Sequence changes in a 66-residue minibinder against a phosphohistidine phosphatase

The target was the phosphohistidine phosphatase SixA from Nitratifractor, shown here as a sequence that may be one domain of the protein.

Target sequence: MSKKLILMRHAKSSWKEPLPDQERPLNKRGKRAAKMIGKTLAEKGIIPDLILSSDAKRARATAKRVLKALDKEKIDLQLDPALYAADAREILREIEKTEDKIQTLMVVAHNPGISELAVMLSGEDAFSWLPTAAVVVLEIDGDSWREIAPGKAKVLLHLIPREWEKS

Starting binder sequence: MMTEKEAIRLIEKILKENGIPEKQFKILVPQVELFLAMKHGKSLKDYANNPKELADRVKEFIKDNV

Modelled complex:
Amino acid sequence: MSKKLILMRHAKSSWKEPLPDQERPLNKRGKRAAKMIGKTLAEKGIIPDLILSSDAKRARATAKRVLKALDKEKIDLQLDPALYAADAREILREIEKTEDKIQTLMVVAHNPGISELAVMLSGEDAFSWLPTAAVVVLEIDGDSWREIAPGKAKVLLHLIPREWEKS
Amino acid sequence: MMTEKEAIRLIEKILKENGIPEKQFKILVPQVELFLAMKHGKSLKDYANNPKELADRVKEFIKDNV
């Protein structure tokens, strides 16, 4: 059975208060987007066994809202300080620590690292900058989280909570 | 021809117009520059003759990230 990796950038946070970066909360739009993402994943049958999140307030709040909206009893949520401001290789190292019994792993983290990781694993330049709350679902080539190779993951799903025309 | 310093001021102007406190510019201006580089392959110098395009990209950044 193939492993799935769900990469998510945390949802929108507030810039109104001069808080330490790790303490910036989600704003109202971010709270709604996180809920929408969780509901959409549930509707599509993409249910993580484990959610691994940066411990920054905006990231853990995103993860908790996704978890609640998934509405499943057996999903573990773990906070991982190493994911705060982590680059792609640092995020991958944390992923590689995941027990192989986990079939579907969700990671909630930050740009630029989460976007760089999506590009690294899939080879898709479309992920060069993921907007807040964006999700990329990847099918991992191989049987172990320790064996993830660049450019080998298949893109199963790409969700953007905003669908705006521009330019 | 817009200088890099003038480009930064344009970024700050648009951030301010969108309700972002000046205290946050120290953090957000570098994030705008990173967004331009990663998503659009451009530095501020690339907008020297295109201040309108830079303004559009800053509005895009705000929409996607703020």

All structures and binding outcomes described here were computed, not measured, and experiments might show something different.

The first variant changed proline 21 to isoleucine, in the binder loop that leads into helix 2. With isoleucine in place, the binder was predicted to outbind the starting design, and it became the incumbent. Pro21 had rested on the target's Lys16, whereas Ile21 lay against the target's Glu17 and Pro18. Binder Ile27 also gained contact with target Asp21, while binder Gln24 lost a hydrogen bond to the backbone of target Trp15. The larger hydrophobic side chain probably made better use of the surface around Pro18.

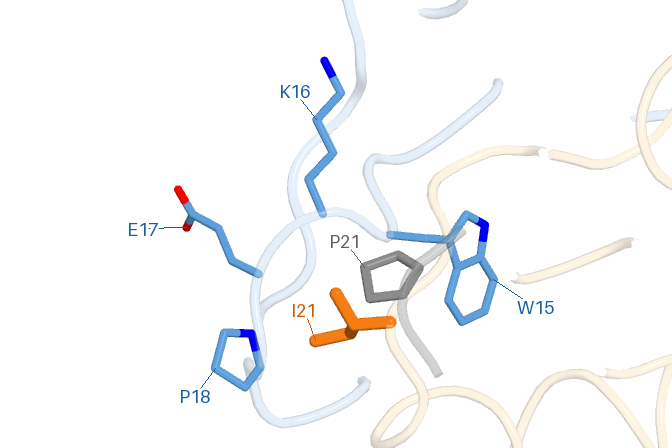
Close-up of proline 21 to isoleucine, with the old side chain in gray, the new one in orange and target residues Trp15, Lys16, Glu17 and Pro18 in blue. Dashes in these pictures mark polar contacts in a single prediction; the discussion ignores those that don't recur across predictions.

Two changes came together in the following variant: phenylalanine 35 to leucine, in helix 2, and lysine 63 to alanine, in helix 3. The predicted affinity was far below that of the incumbent, which was retained. In the incumbent, Phe35 packed against target Trp129, and Lys63 made a backbone hydrogen bond to target Lys12 while lying near the like-charged Arg162. The model gave no trustworthy placement for the variant, so its contacts could not be compared. Losing an aromatic partner for Trp129 may have hurt, but the two changes could not be separated.

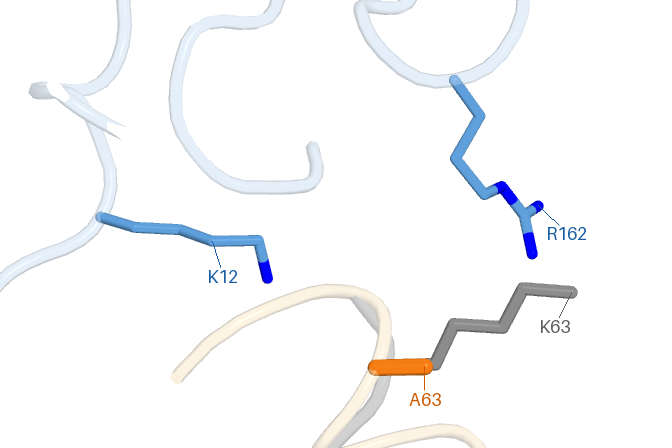
Close-up of lysine 63 to alanine, laid onto the earlier design's pose, with target residues Lys12 and Arg162.

Another variant combined leucine 34 to lysine and methionine 38 to lysine, both in helix 2, with aspartate 64 to glutamate in helix 3. Relative to the incumbent, this set seemed to disfavor complex formation strongly in the predictions, and it was dropped. Leu34 had packed on target Pro112 and Trp129. Met38 had touched the same two residues and Glu116, with a backbone hydrogen bond to Ser128. Asp64 had met Pro131, hydrogen-bonded with Thr132 through its backbone and formed a salt bridge with Arg162. No reliable pose emerged. Two positive charges in a largely hydrophobic patch are a likely cause, though the share of each change remained unknown.

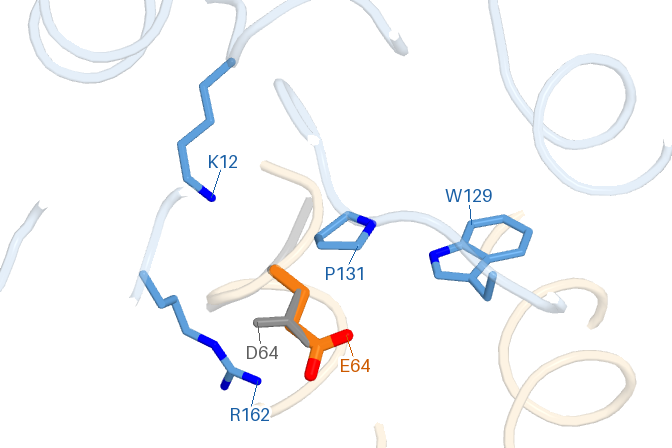
Close-up of aspartate 64 to glutamate, laid onto the earlier design's pose, with target residues Lys12, Trp129, Pro131 and Arg162.

Isoleucine 27 to glutamine was tried alone, in helix 2. With glutamine in place, the binder was predicted to underperform the incumbent, which stood. Both side chains packed on target Trp15 and Asp21, so the contacts themselves hardly changed. The likelier reason is polarity: an amide is a poorer partner than a hydrocarbon side chain for the face of a tryptophan.

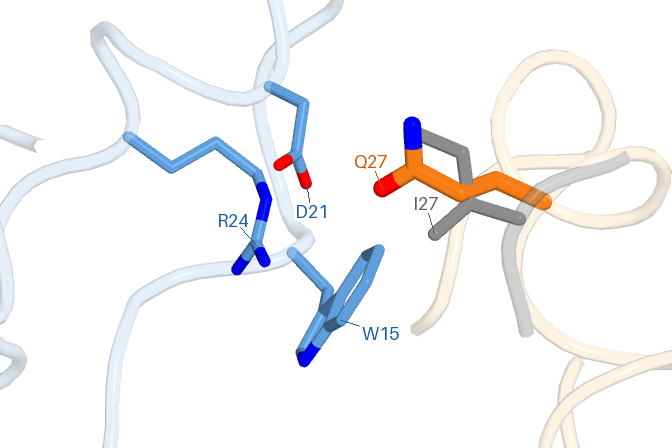
Close-up of isoleucine 27 to glutamine, with target residues Trp15, Asp21 and Arg24.

The next change was isoleucine 20 to valine, in the loop before helix 2. Predicted affinity improved on that of the incumbent, and valine was carried forward. Val20 still packed on target Trp15, as Ile20 had. Nearby, Ile21 gained a backbone-to-backbone hydrogen bond with Trp15, and the side chain of Gln24 gained one to the backbone of target Leu19. The slightly smaller residue may have let the loop settle more closely.

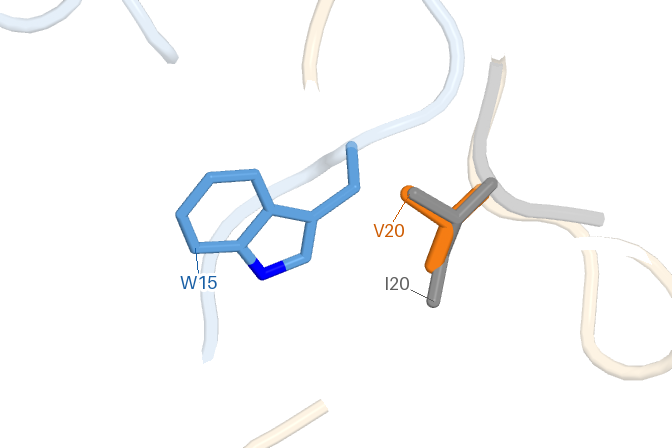
Close-up of isoleucine 20 to valine, with target residue Trp15.

Glutamine 24 to tyrosine, in helix 2, was then paired with alanine 48 to lysine, in a loop. Relative to the incumbent, the pair seemed to favor complex formation in the predictions, and both changes were kept. Gln24 had packed on target Trp15 and hydrogen-bonded to the backbones of Glu17 and Leu19. Tyr24 retained all of this and also packed on Glu17 and Arg24, while binder Lys23 gained contact with Leu19. Neither residue at position 48 held a steady target contact. The broad aromatic ring, which still offers a polar group, probably accounts for the added contacts, but the pair was not tested apart.

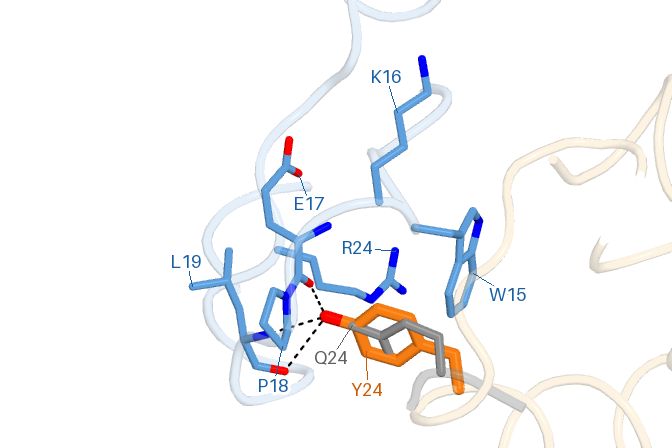
Close-up of glutamine 24 to tyrosine, with target residues Trp15, Lys16, Glu17, Pro18, Leu19 and Arg24.

In helix 3, aspartate 64 to asparagine was a single change. With asparagine in place, the binder was predicted to underperform the incumbent, which was kept. Asn64 reproduced the packing on target Pro131 and the backbone hydrogen bonds with Thr132, so the contacts did not explain the decline. The loss of a negative charge near the basic Arg162 may have contributed.

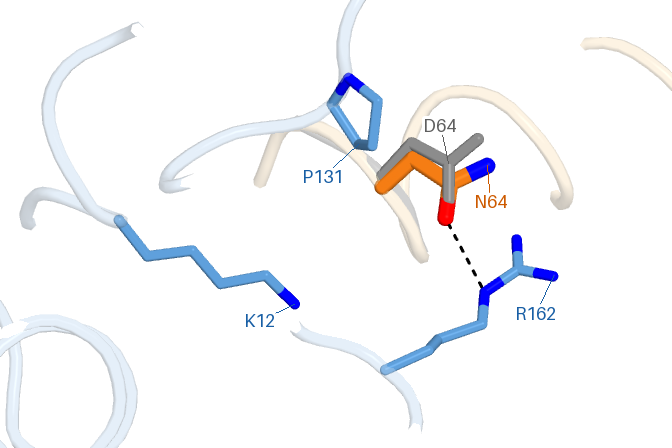
Close-up of aspartate 64 to asparagine, with target residues Lys12, Pro131 and Arg162.

A triple variant took isoleucine 27 to leucine and leucine 28 to asparagine in helix 2, and phenylalanine 61 to tyrosine in helix 3. Its predicted affinity showed a large decline from the incumbent, and none of the three was adopted. Leu27 kept target Asp21 but lost Trp15, which Ile27 had also covered. Asn28 still packed on Trp15, and position 61 remained at the margin of Trp129. Binder Ile21 and Lys23 lost their contacts with Glu17 and Leu19. Weaker hydrophobic cover of Trp15 fits the result, although no single change could be blamed.

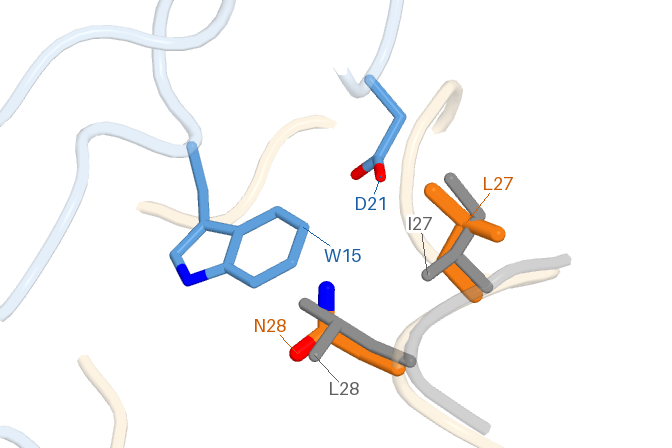
Close-up of isoleucine 27 to leucine and leucine 28 to asparagine, with target residues Trp15 and Asp21.

Leucine 28 to isoleucine and glutamine 31 to asparagine, in helix 2, were joined by lysine 63 to arginine, in helix 3. Relative to the incumbent, the trio seemed to disfavor complex formation strongly in the predictions, and the incumbent stood. Ile28 still packed on target Trp15, and position 31 had only a marginal contact with Trp129 throughout. Arg63 kept the backbone hydrogen bond to Lys12 but no longer packed on the like-charged Arg162. Binder Leu34 lost Trp129. These modest differences did not account for so large a drop.

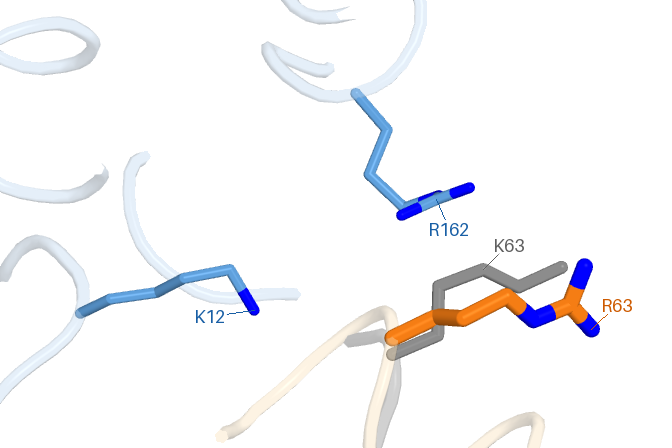
Close-up of lysine 63 to arginine, with target residues Lys12 and Arg162.

Three further changes were made at once: glutamate 33 to lysine in helix 2, with lysine 59 to aspartate and asparagine 65 to serine in helix 3. With them in place, the binder was predicted to outbind the incumbent, and all three were carried forward. Positions 33 and 59 had no steady target contact before or after. Ser65 kept the hydrogen bonds of Asn65 to target Arg9 and Trp129 but gave up its packing on Trp129. Binder Phe61 now packed there instead, while Leu34 lost Trp129 and Lys63 lost Arg162. The smaller serine may have made room for the phenylalanine, but the gain belongs to the set.

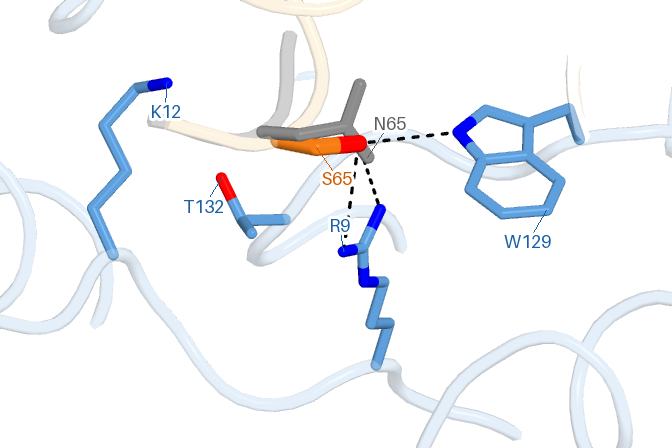
Close-up of asparagine 65 to serine, with target residues Arg9, Lys12, Trp129 and Thr132.

Leucine 34 to histidine followed, in helix 2. Predicted affinity declined from that of the incumbent, and leucine was retained. Leu34 had packed on target Pro112. His34 did so too, and added packing on Trp129 and a hydrogen bond to Glu116. Binder Met38, however, lost its contacts with Pro112 and Trp129. The new polar contact apparently did not repay the lost hydrophobic ones.

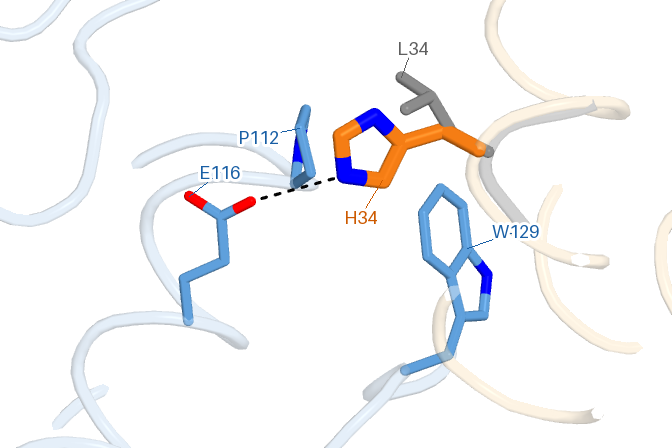
Close-up of leucine 34 to histidine, with target residues Pro112, Glu116 and Trp129.

At position 61 in helix 3, phenylalanine was changed to methionine. Relative to the incumbent, this seemed to disfavor complex formation strongly in the predictions, and phenylalanine stayed. Phe61 had packed on target Trp129, whereas Met61 made no steady contact with the target. The loss of an aromatic partner for the tryptophan is the simplest explanation.

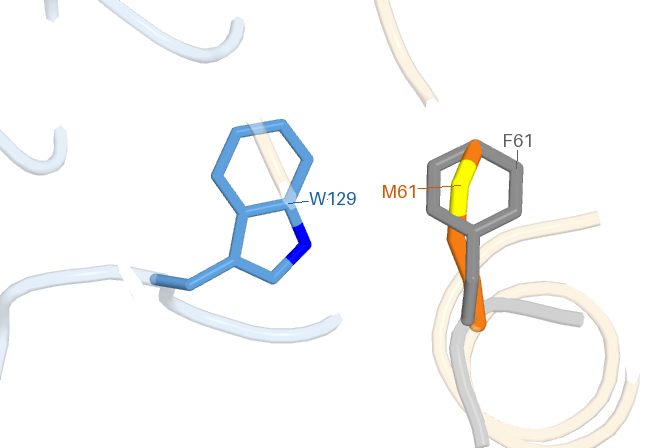
Close-up of phenylalanine 61 to methionine, with target residue Trp129.

Lysine 63 to asparagine was next, in helix 3. With asparagine in place, the binder was predicted to match the incumbent, and the change was not adopted. The contact here was a backbone hydrogen bond to target Lys12, which both residues made. The lysine side chain and its charge therefore seemed to matter little.

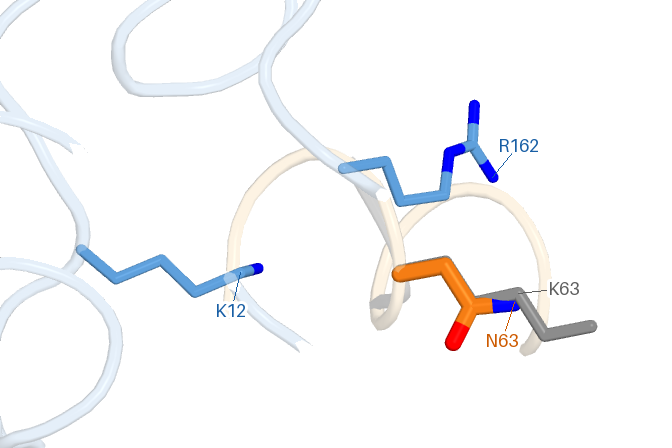
Close-up of lysine 63 to asparagine, with target residues Lys12 and Arg162.

The end of the binder was then altered by lysine 63 to proline, aspartate 64 to asparagine and valine 66 to lysine. Predicted affinity fell far below that of the incumbent, which stood. The original residues had supplied backbone hydrogen bonds to target Lys12, Thr132 and Arg29, with Asp64 packed on Pro131 and Val66 on Trp15. No dependable pose was obtained. A charged lysine in place of the hydrophobic valine may have contributed, but the three effects could not be divided.

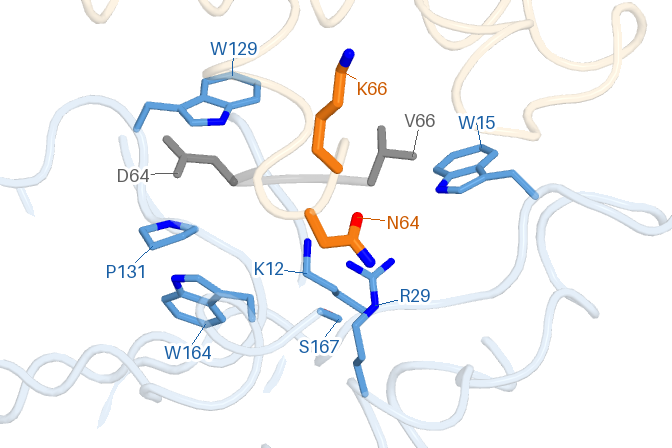
Close-up of aspartate 64 to asparagine and valine 66 to lysine, laid onto the earlier design's pose, with target residues including Lys12, Trp15, Arg29, Trp129 and Pro131.

Phenylalanine 35 to aspartate, in helix 2, was a single change. Relative to the incumbent, it seemed to disfavor complex formation strongly in the predictions, and it was rejected. Asp35 still touched target Trp129, as Phe35 had, but a small charged group is a poor substitute for an aromatic ring against tryptophan.

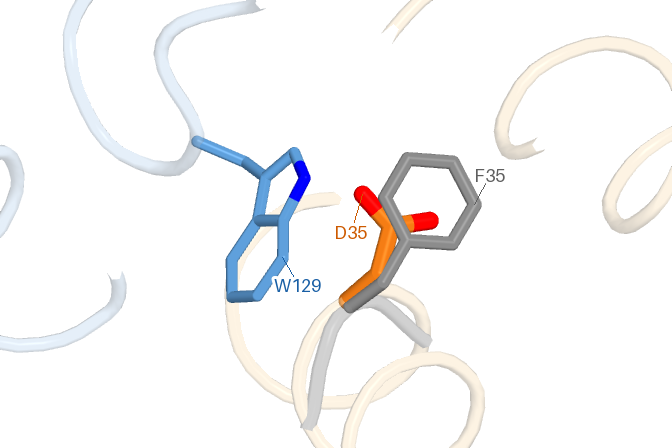
Close-up of phenylalanine 35 to aspartate, with target residue Trp129.

Leucine 28 to tyrosine was also tested alone, in helix 2. With tyrosine in place, the binder was predicted to fall far short of the incumbent, which was kept. Leu28 had packed on target Trp15; the variant yielded no credible pose. Tyrosine may simply have been too large for this position.

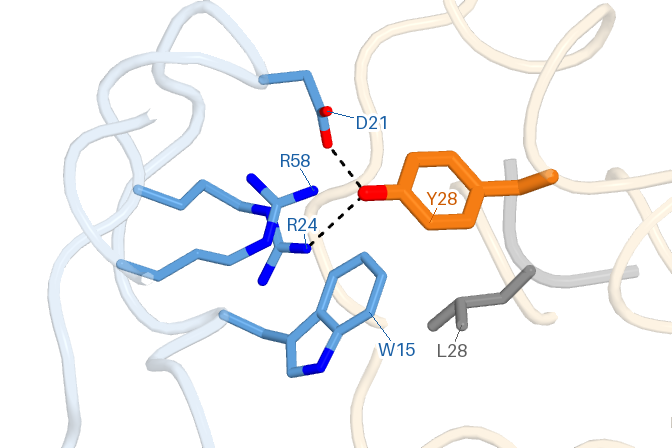
Close-up of leucine 28 to tyrosine, with target residues Trp15, Asp21, Arg24 and Arg58.

In helix 3, isoleucine 62 was changed to tryptophan. Predicted affinity dropped far below that of the incumbent, and isoleucine remained. Ile62 had made only a marginal contact with target Lys12, whereas Trp62 packed on Trp15. Meanwhile, binder Lys23 lost Leu19 and Ser65 lost its hydrogen bond to Arg9. The bulky ring probably gained its contact at the expense of its neighbors.

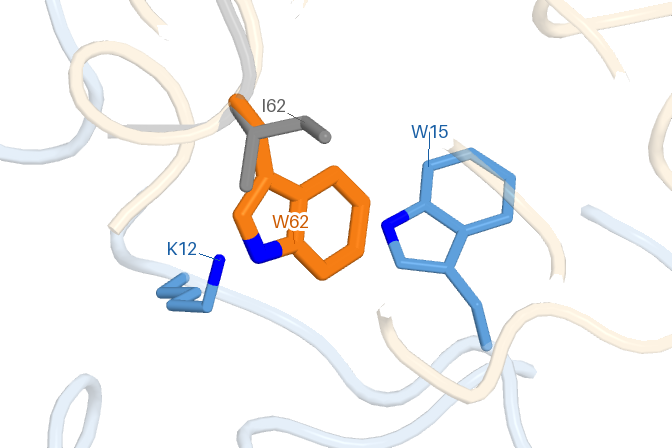
Close-up of isoleucine 62 to tryptophan, with target residues Lys12 and Trp15.

Aspartate 64 to leucine returned to a position tested earlier. Relative to the incumbent, it seemed to leave complex formation unaffected in the predictions, and aspartate was retained. Leu64 kept the packing on target Pro131 and the backbone hydrogen bond with Thr132, and added packing on Trp129. That hydrophobic contact may have offset the lost charge, which asparagine had given up without gaining a new contact.

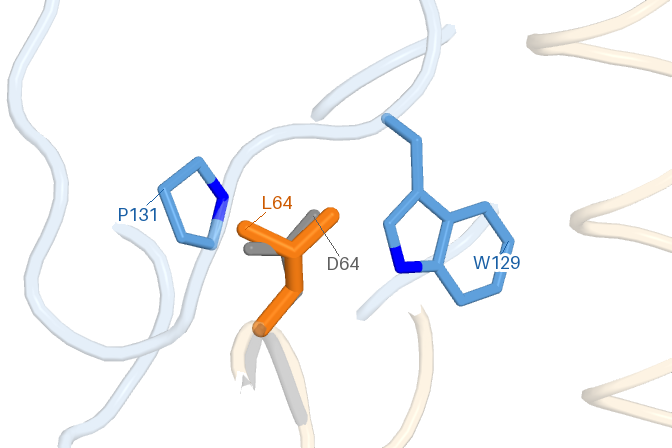
Close-up of aspartate 64 to leucine, with target residues Trp129 and Pro131.

The best design overall was therefore the variant that introduced Lys33, Asp59 and Ser65, on top of Ile21, Val20, Tyr24 and Lys48. It was predicted to bind far better than the starting design.

Best binder sequence: MMTEKEAIRLIEKILKENGVIEKYFKILVPQVKLFLAMKHGKSLKDYKNNPKELADRVDEFIKDSV

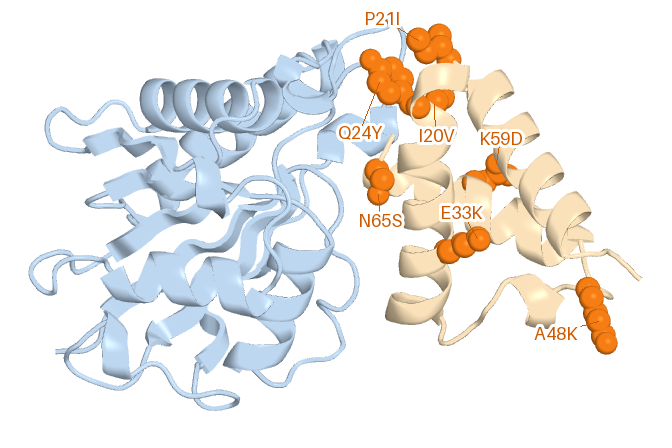
The whole complex, with the target in pale blue, the binder in pale orange and the side chains that differ from the start as orange spheres.

Taken together, the predictions favor a binder that covers two exposed target tryptophans, Trp15 and Trp129. Around Trp15, they favor compact hydrophobic residues at binder positions 20, 27 and 28. Glutamine was worse at 27 and tyrosine far worse at 28, while the other replacements at these two positions were tried only in combinations that failed. Isoleucine at 21 suits the neighboring Pro18, and tyrosine at 24 appears to combine aromatic packing with hydrogen bonds to the target backbone, though it was tested only alongside Lys48.

Around Trp129, the predictions favor phenylalanine at 35 and 61, since aspartate at 35 and methionine at 61 were each far worse. Leucine at 34 and methionine at 38 cover nearby Pro112; histidine at 34 was worse, and lysines at both positions belonged to a failed combination. In helix 3, the backbone contacts of residues 63 and 64 seem to matter more than their exact side chains. Asparagine was tolerated at 63, and leucine matched aspartate at 64, where asparagine was worse. Serine at 65 can keep the polar contacts with Arg9 and Trp129, although its benefit was not isolated.

What the predictions advise against is charge or added polarity facing the tryptophans, and extra bulk at positions 28 and 62. A contact that survives a change is no guarantee of predicted affinity: the chemistry of the side chain making it also appears to count.